The binder covers a patch of the bacterial heat shock protein HspR made of short helices and neighbouring loops, where leucines and a methionine lie among lysines, arginines and a few acidic residues.

Target sequence: MCDYDEPLYLISVVAKILGVHPQTLRQYEKEGLIEPSRTDGKMRLYSQRDMDKIKTILRLTRDMGVNLAGVDIILRLKEKLDELDNLNKELQDALHKHSKNTKTPTKNLNTPTNFYELILFKK

The binder is an antibody Fv with a heavy chain (HC) and a light chain (LC), and it starts as: VH: EVQLVQSGAEVKKPGESLKISCKGSGYDFTDYYISWVRQMPGKGLEWMGFIDPYDSDTNYAPSFQGQVTISADKSISTAYLQWSSLKASDTAMYYCARIGGEISPRTLGSWGQGTLVTVSS VL: DIQMTQSPSSLSASVGDRVTITCRASQSVSKYLAWYQQKPGKAPKLLIYAASTLESGVPSRFSGSGSGTDFTLTISSLQPEDFATYYCQQFKSSPYTFGQGTKVEIK

Numbering runs sequentially along each chain, and residues with no HC or LC label belong to the target. All structures and binding changes come from a model's assessment of each variant's interface, so they are computed rather than measured.

## HC 59 and LC 94

HC Asn59 rests against the target's Lys42, and LC Ser94 against Gly41. Is HC Asn59Asp with LC Ser94Arg an upgrade over the starting design?

No, it is a large predicted downgrade. The model finds no reliable placement for this variant, so contacts cannot explain the loss. Either new charge may suit this target loop poorly.

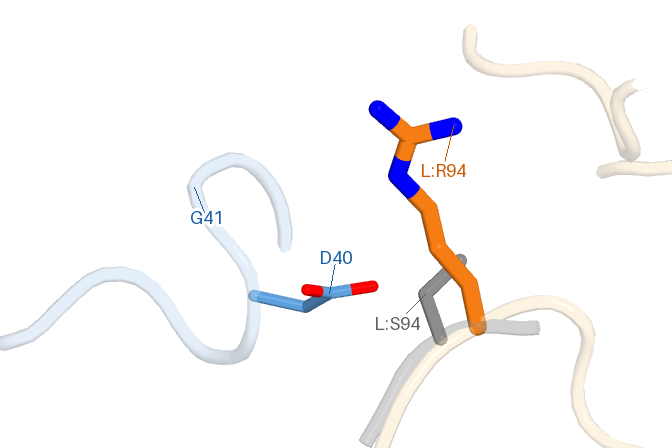
LC Ser94Arg near Asp40 and Gly41, with the old side chain gray, the new one orange and target residues blue. Here and below, any dashes link polar atoms that lie close in one sampled model; the text counts only contacts that most of the models share.

## HC 32 and HC 103

HC Tyr32 lies against the target's Leu10 and Ser12, while HC Ile103 has no lasting contact. Does HC Tyr32Arg with HC Ile103Val reduce binding?

No, predicted binding holds, though neither edit is carried forward. The arginine keeps only Leu10, and the valine stays clear of the target. Elsewhere, HC Tyr54 gains a hydrogen bond to Gln23 and HC Arg106 meets Leu45, which may offset the loss.

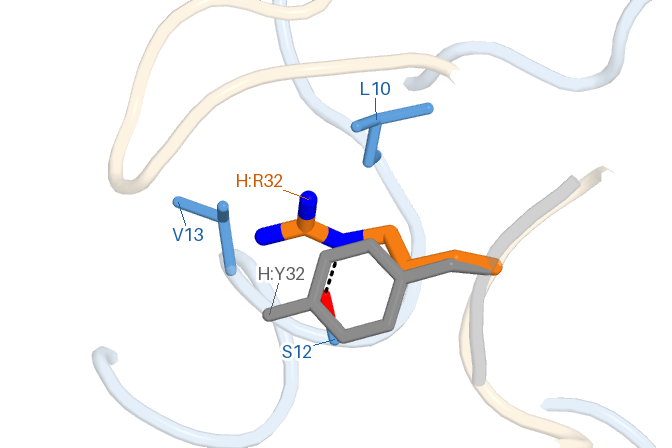
HC Tyr32Arg beside the target's Leu10, Ser12 and Val13.

## LC 32 and LC 93

LC Tyr32 hydrogen-bonds to the target's Glu6, and LC Ser93 sits against Asp40. Would you keep the variant with LC Tyr32Glu and LC Ser93Asn, or drop it?

Drop it; predicted binding suffers. The glutamate only grazes Leu8 and the asparagine Asp40, while other contacts shift. Replacing a hydrogen-bond donor with a negative charge near acidic Glu6 is a plausible cause.

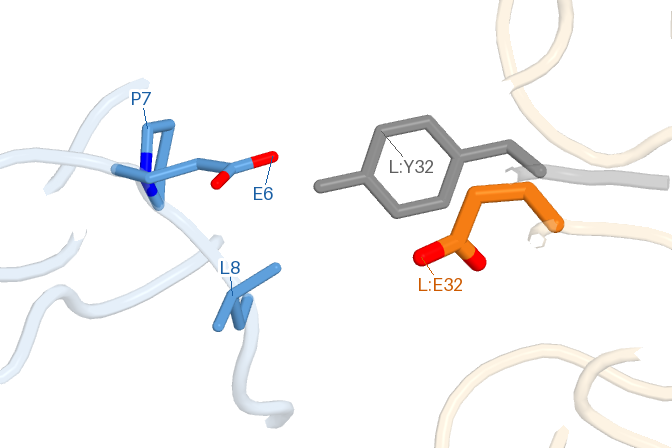
LC Tyr32Glu with the target's Glu6, Pro7 and Leu8.

## HC 106 and LC 93

HC Arg106, in CDR-H3, hydrogen-bonds to the backbone of the target's Pro7, and LC Ser93 touches Asp40. Is HC Arg106Gly with LC Ser93Arg deleterious to binding?

Yes, it is predicted to be severely deleterious. No dependable complex emerges. Glycine removes the arginine side chain and may loosen the loop, but its effect is not isolated here.

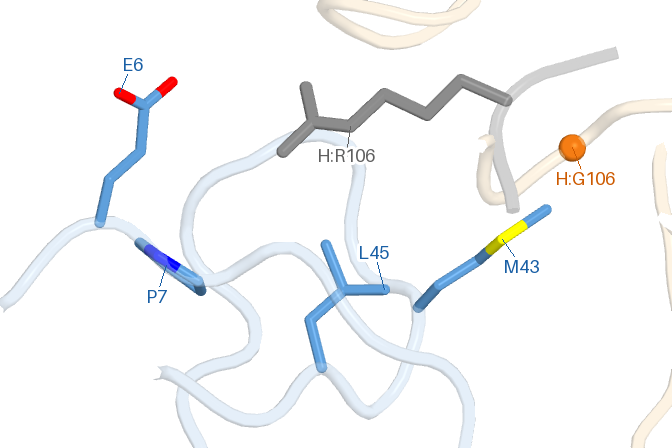
HC Arg106Gly among the target's Glu6, Pro7, Met43 and Leu45.

## HC 106 and LC 94

With HC Arg106 bonded to the target's Pro7 and LC Ser94 against Gly41, does switching to HC Arg106Asn and LC Ser94Asp outperform the starting design?

No, it is predicted to underperform badly, and its position on the target is uncertain. Asparagine may be too short to reach Pro7. However, both variants that edit LC Ser94 also fare very poorly, so either position could be responsible.

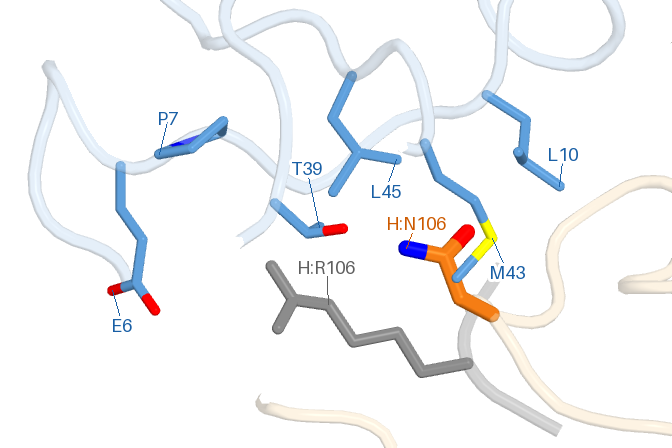
HC Arg106Asn with target residues including Pro7, Leu10, Met43 and Leu45.

## HC 59 and LC 93

HC Asn59 contacts the target's Lys42, and LC Ser93 contacts Asp40. Does HC Asn59Lys with LC Ser93Arg leave binding unchanged?

No, computed binding goes down. The arginine forms a salt bridge with Asp40, while the lysine lies against Lys42. Repulsion between the lysines may outweigh the new bridge.

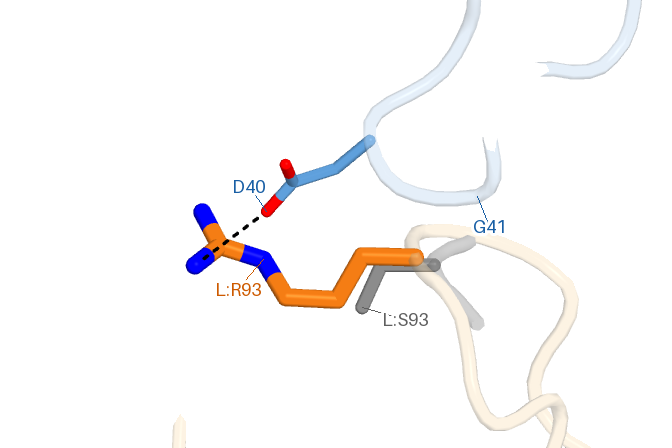
LC Ser93Arg next to the target's Asp40 and Gly41.

## HC 31 and LC 96

HC Asp31 touches the target's Ser12 and Pro22, and LC Tyr96 covers Gly41 and Met43. Is HC Asp31Ser with LC Tyr96Leu an upgrade over the starting design?

No, it is a predicted downgrade. The serine merely brushes Ile11, Ser12 and Pro22, and the leucine loses steady contact. Both side chains are smaller and probably leave gaps that shifts elsewhere do not fill.

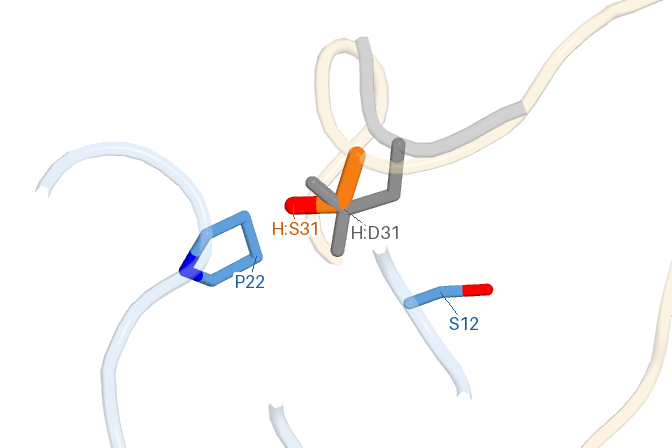
HC Asp31Ser near the target's Ser12 and Pro22.

## HC 32 and HC 105

HC Tyr32 rests on the target's Leu10 and Ser12, and HC Pro105 nestles among Leu8, Leu10 and Leu45. Does HC Tyr32Asp with HC Pro105Asn reduce binding?

No, it increases predicted binding, and this becomes the best design so far. The aspartate hydrogen-bonds to Ser12, and the asparagine to the backbone of Leu8. Proline has no hydrogen to donate, so asparagine may use a backbone partner that proline cannot, though neither edit is tested alone.

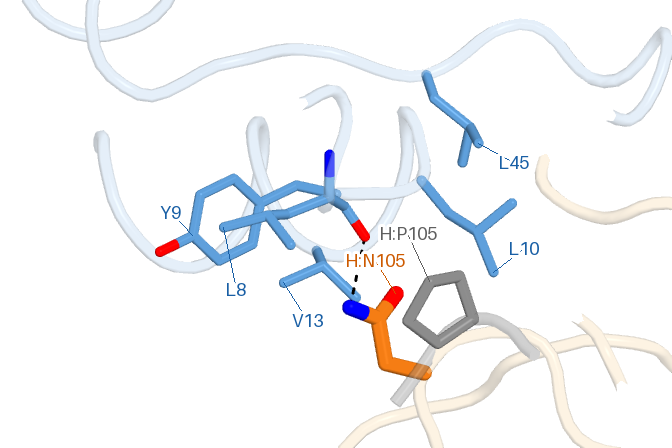
HC Pro105Asn among the target's Leu8, Tyr9, Leu10, Val13 and Leu45.

## HC 31 and HC 50

HC Asp31 now touches the target's Pro22, and HC Phe50 lies over Lys42 and Met43. Would you keep or drop a variant adding HC Asp31Tyr and HC Phe50Ile?

Drop it; modelled binding suffers. The tyrosine sits against His21 and Pro22 and hydrogen-bonds to His21, while the isoleucine retains only Met43. Since the tyrosine gains contacts, losing the ring at HC 50 seems the likelier cost.

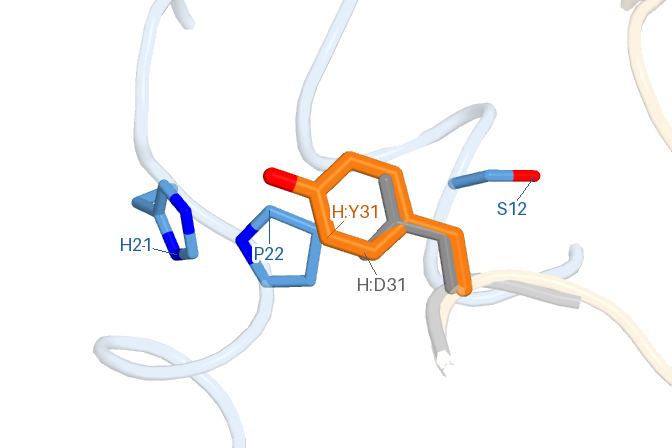
HC Asp31Tyr beside the target's Ser12, His21 and Pro22.

## HC 33 and LC 92

HC Tyr33 presses on the target's Leu10 and Met43 and hydrogen-bonds to the Arg44 backbone, while LC Lys92 forms a salt bridge with Asp40. Is HC Tyr33Asp with LC Lys92Tyr deleterious?

Yes, strongly so in the prediction. The model cannot place the variant with confidence. Putting a charge against hydrophobic side chains and removing a salt bridge could each contribute.

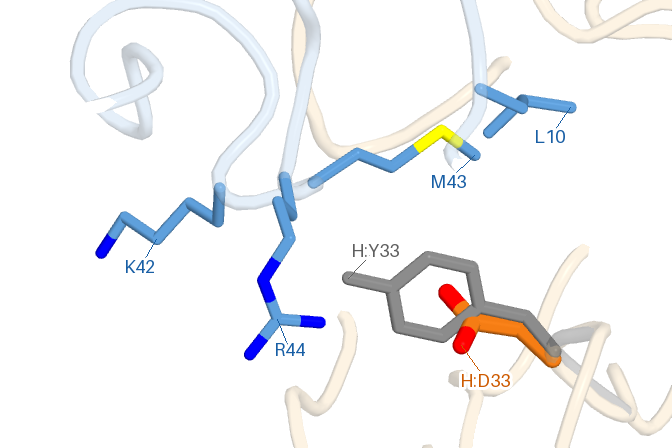
HC Tyr33Asp laid onto the earlier design's pose, with the target's Leu10, Lys42, Met43 and Arg44.

## HC 30 and HC 33

The backbone of HC Thr30 hydrogen-bonds to the target's Arg26, and HC Tyr33 spans Leu10, Met43 and Arg44. Does HC Thr30Ser with HC Tyr33Leu outperform the best design so far?

No, it is predicted to underperform. Serine preserves the backbone bond, but leucine keeps only Met43. That points to the tyrosine, whose ring and hydroxyl provide packing and hydrogen bonding together.

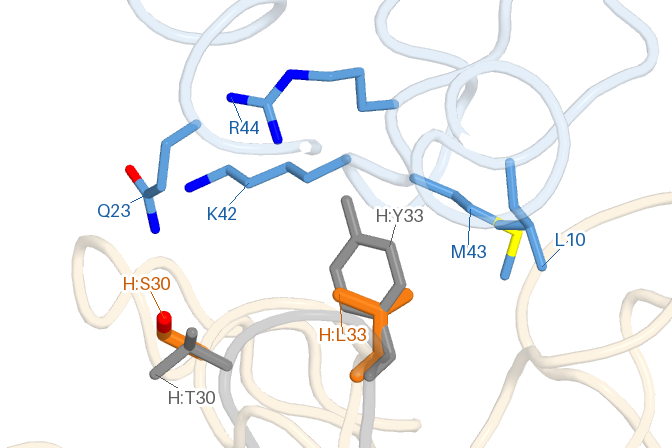
HC Tyr33Leu and HC Thr30Ser with the target's Leu10, Gln23, Lys42, Met43 and Arg44.

## HC 32 and HC 106

HC Asp32 hydrogen-bonds to the target's Ser12, while HC Arg106 bonds to the Pro7 backbone and leans on Leu45. Does HC Asp32Asn with HC Arg106Phe leave binding unchanged?

No, predicted binding goes down. The asparagine hardly reaches Ser12, and the phenylalanine settles on Leu10 and Met43. The new hydrophobic contact apparently fails to repay the lost hydrogen bonds.

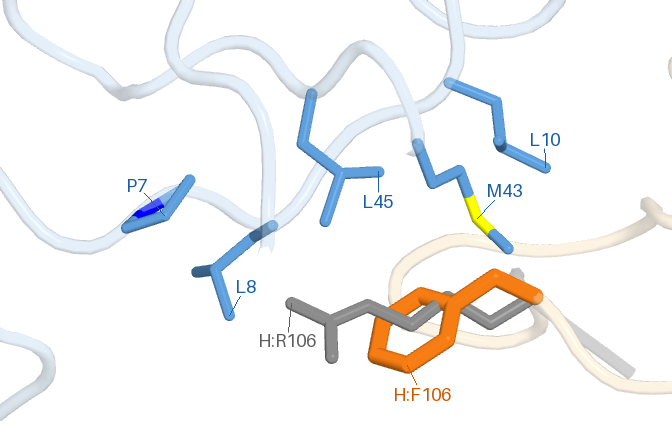
HC Arg106Phe among the target's Pro7, Leu8, Leu10, Met43 and Leu45.

## HC 57 and HC 99

HC Asp57 forms a salt bridge with the target's Arg38, and HC Ile99 abuts Met43. Is HC Asp57Gln with HC Ile99Trp an upgrade over the best design so far?

No, it is a computed downgrade. Glutamine only skims Arg38 and Lys42, and tryptophan reaches nothing beyond Met43. The lost charge pair, or crowding by the large ring, may outweigh new backbone hydrogen bonds involving HC Asn105 and LC Ser94.

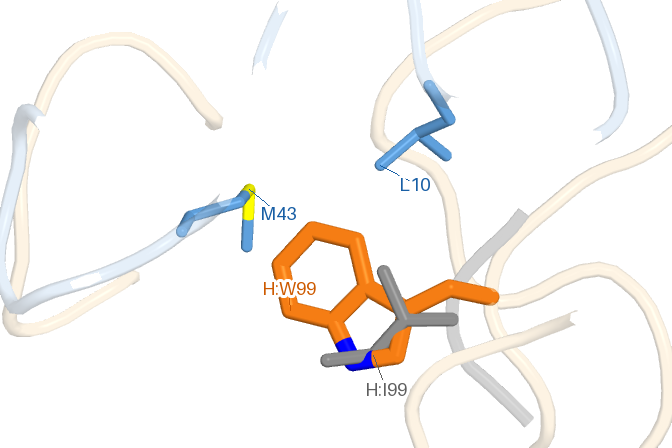
HC Ile99Trp next to the target's Leu10 and Met43.

## HC 54 and LC 93

HC Tyr54 lies along the target's Gln23 and Arg26, and LC Ser93 now just brushes Asp40. Does HC Tyr54Gln with LC Ser93Arg reduce binding?

No, modelled binding holds, and the best design so far stays as it is. Glutamine still meets Arg26, and the arginine only grazes Asp40. Both positions seem fairly tolerant, hinting that the earlier losses with LC Ser93Arg owe more to its partner edits.

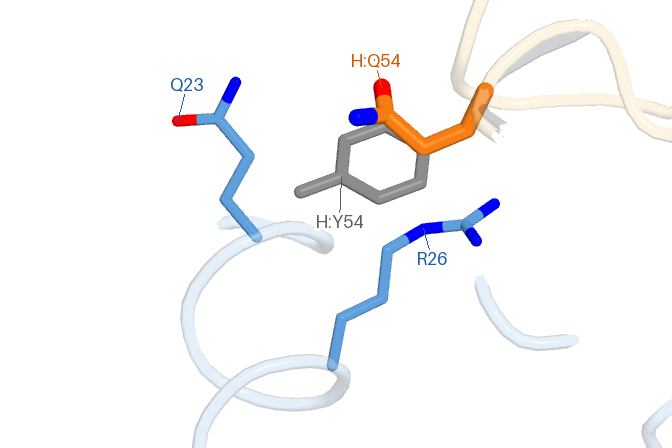
HC Tyr54Gln beside the target's Gln23 and Arg26.

## HC 31 and LC 93

HC Asp31 touches the target's Pro22, and LC Ser93 has only a glancing contact with Asp40. Would you keep or drop the variant with HC Asp31Trp and LC Ser93Phe?

Keep it; predicted binding improves, making it the best design so far. Tryptophan spreads across Ser12, Ala15, Lys16 and Pro22, while phenylalanine makes no lasting contact. Arg26 gains a salt bridge with HC Asp55 and loses its bond to HC Thr30, and HC Arg98 comes near the like-charged Lys16. The broad ring covering the helical surface is a plausible benefit, but it is not isolated.

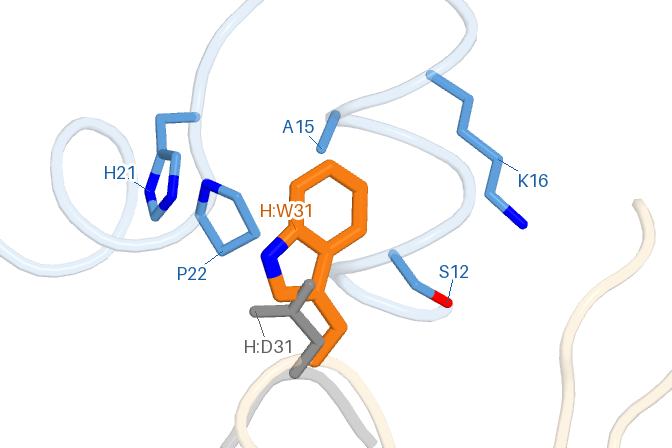
HC Asp31Trp with the target's Ser12, Ala15, Lys16, His21 and Pro22.

## HC 101 and LC 93

The backbone of HC Gly101 hydrogen-bonds to the target's Lys16, while LC Phe93 has no steady partner. Is HC Gly101Trp with LC Phe93His deleterious?

Yes, it is expected to weaken binding. The backbone bond disappears, leaving tryptophan in faint contact with Lys16, and histidine scarcely reaches Asp40. Glycine may permit a loop shape that a bulky residue cannot adopt.

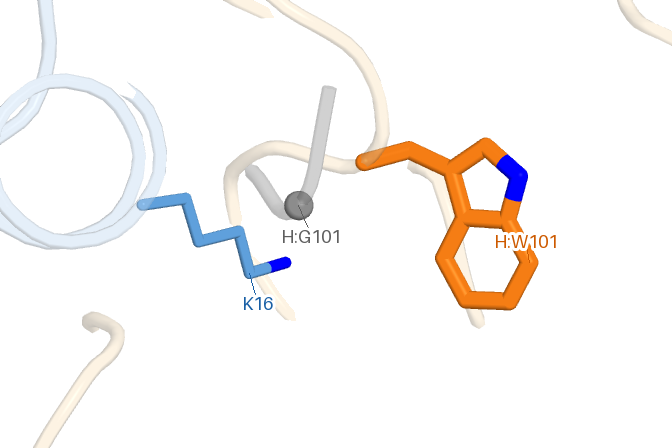
HC Gly101Trp near the target's Lys16.

## HC 32 and HC 107

HC Asp32 hydrogen-bonds to the target's Ser12, and HC Thr107 makes no regular contact. Does HC Asp32Tyr with HC Thr107Asn outperform the best design so far?

Yes, it is predicted to outperform it, and both edits stay. The restored tyrosine rests on Ser12 and hydrogen-bonds to Lys16, while HC Asn107 stays off the target.

CDR-H3 contacts also change. HC Glu102 forms a salt bridge with Lys16, HC Asn105 meets Leu10 and HC Arg106 bonds to the Pro7 backbone, while HC Arg98 leaves Lys16 and HC Ile103 loses Tyr9 and Ile17. Better partners for Lys16 may explain the gain. The result also suggests that the earlier improvement did not depend on HC Asp32.

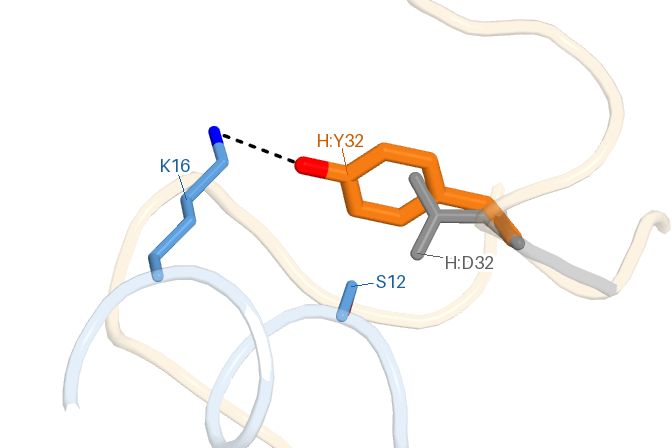
HC Asp32Tyr beside the target's Ser12 and Lys16.

## Which design comes out best?

This last variant does, with predicted binding far better than at the start. It carries HC Asp31Trp, HC Pro105Asn, HC Thr107Asn and LC Ser93Phe, and its interface is modelled with confidence.

Final sequence: VH: EVQLVQSGAEVKKPGESLKISCKGSGYDFTWYYISWVRQMPGKGLEWMGFIDPYDSDTNYAPSFQGQVTISADKSISTAYLQWSSLKASDTAMYYCARIGGEISNRNLGSWGQGTLVTVSS VL: DIQMTQSPSSLSASVGDRVTITCRASQSVSKYLAWYQQKPGKAPKLLIYAASTLESGVPSRFSGSGSGTDFTLTISSLQPEDFATYYCQQFKFSPYTFGQGTKVEIK

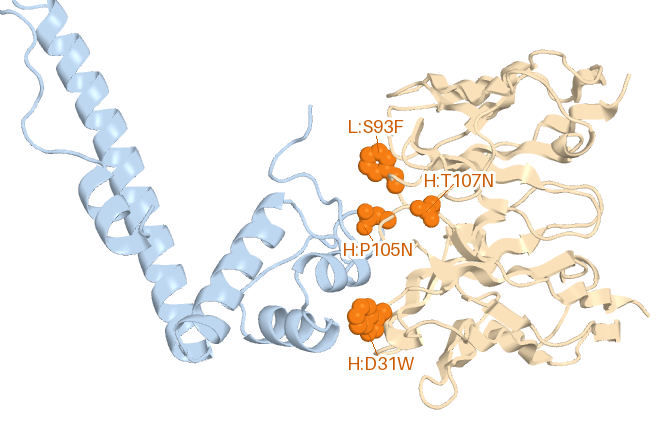
The whole final complex, with the target pale blue, the binder pale orange and side chains that differ from the start as orange spheres.

## What does this target want from a binder?

The predictions favor aromatic side chains on the helical surface around Ser12, Lys16 and Pro22, supplied by HC Trp31 and HC Tyr32. They also favor a hydrophobic enclosure for Met43, built from HC Tyr33, HC Phe50, HC Ile99 and LC Tyr96.

Around these, the favored design answers basic residues with acids: HC Asp52 and HC Asp55 at Arg26, HC Asp52 at Arg44, HC Asp57 at Arg38 and HC Glu102 at Lys16. Hydrogen-bond donors suit the loop from Glu6 to Leu10, where HC Asn105 and HC Arg106 hold the backbone and LC Tyr32 holds Glu6. HC 54 and LC 93 appear more forgiving.

Because the edits come in pairs, single-position lessons remain inferences. Still, the predictions argue against shrinking the aromatics around Met43, replacing HC Arg106, adding bulk at HC 99 or HC 101, and introducing charges at HC 59 or LC 94 or an acid at LC 32.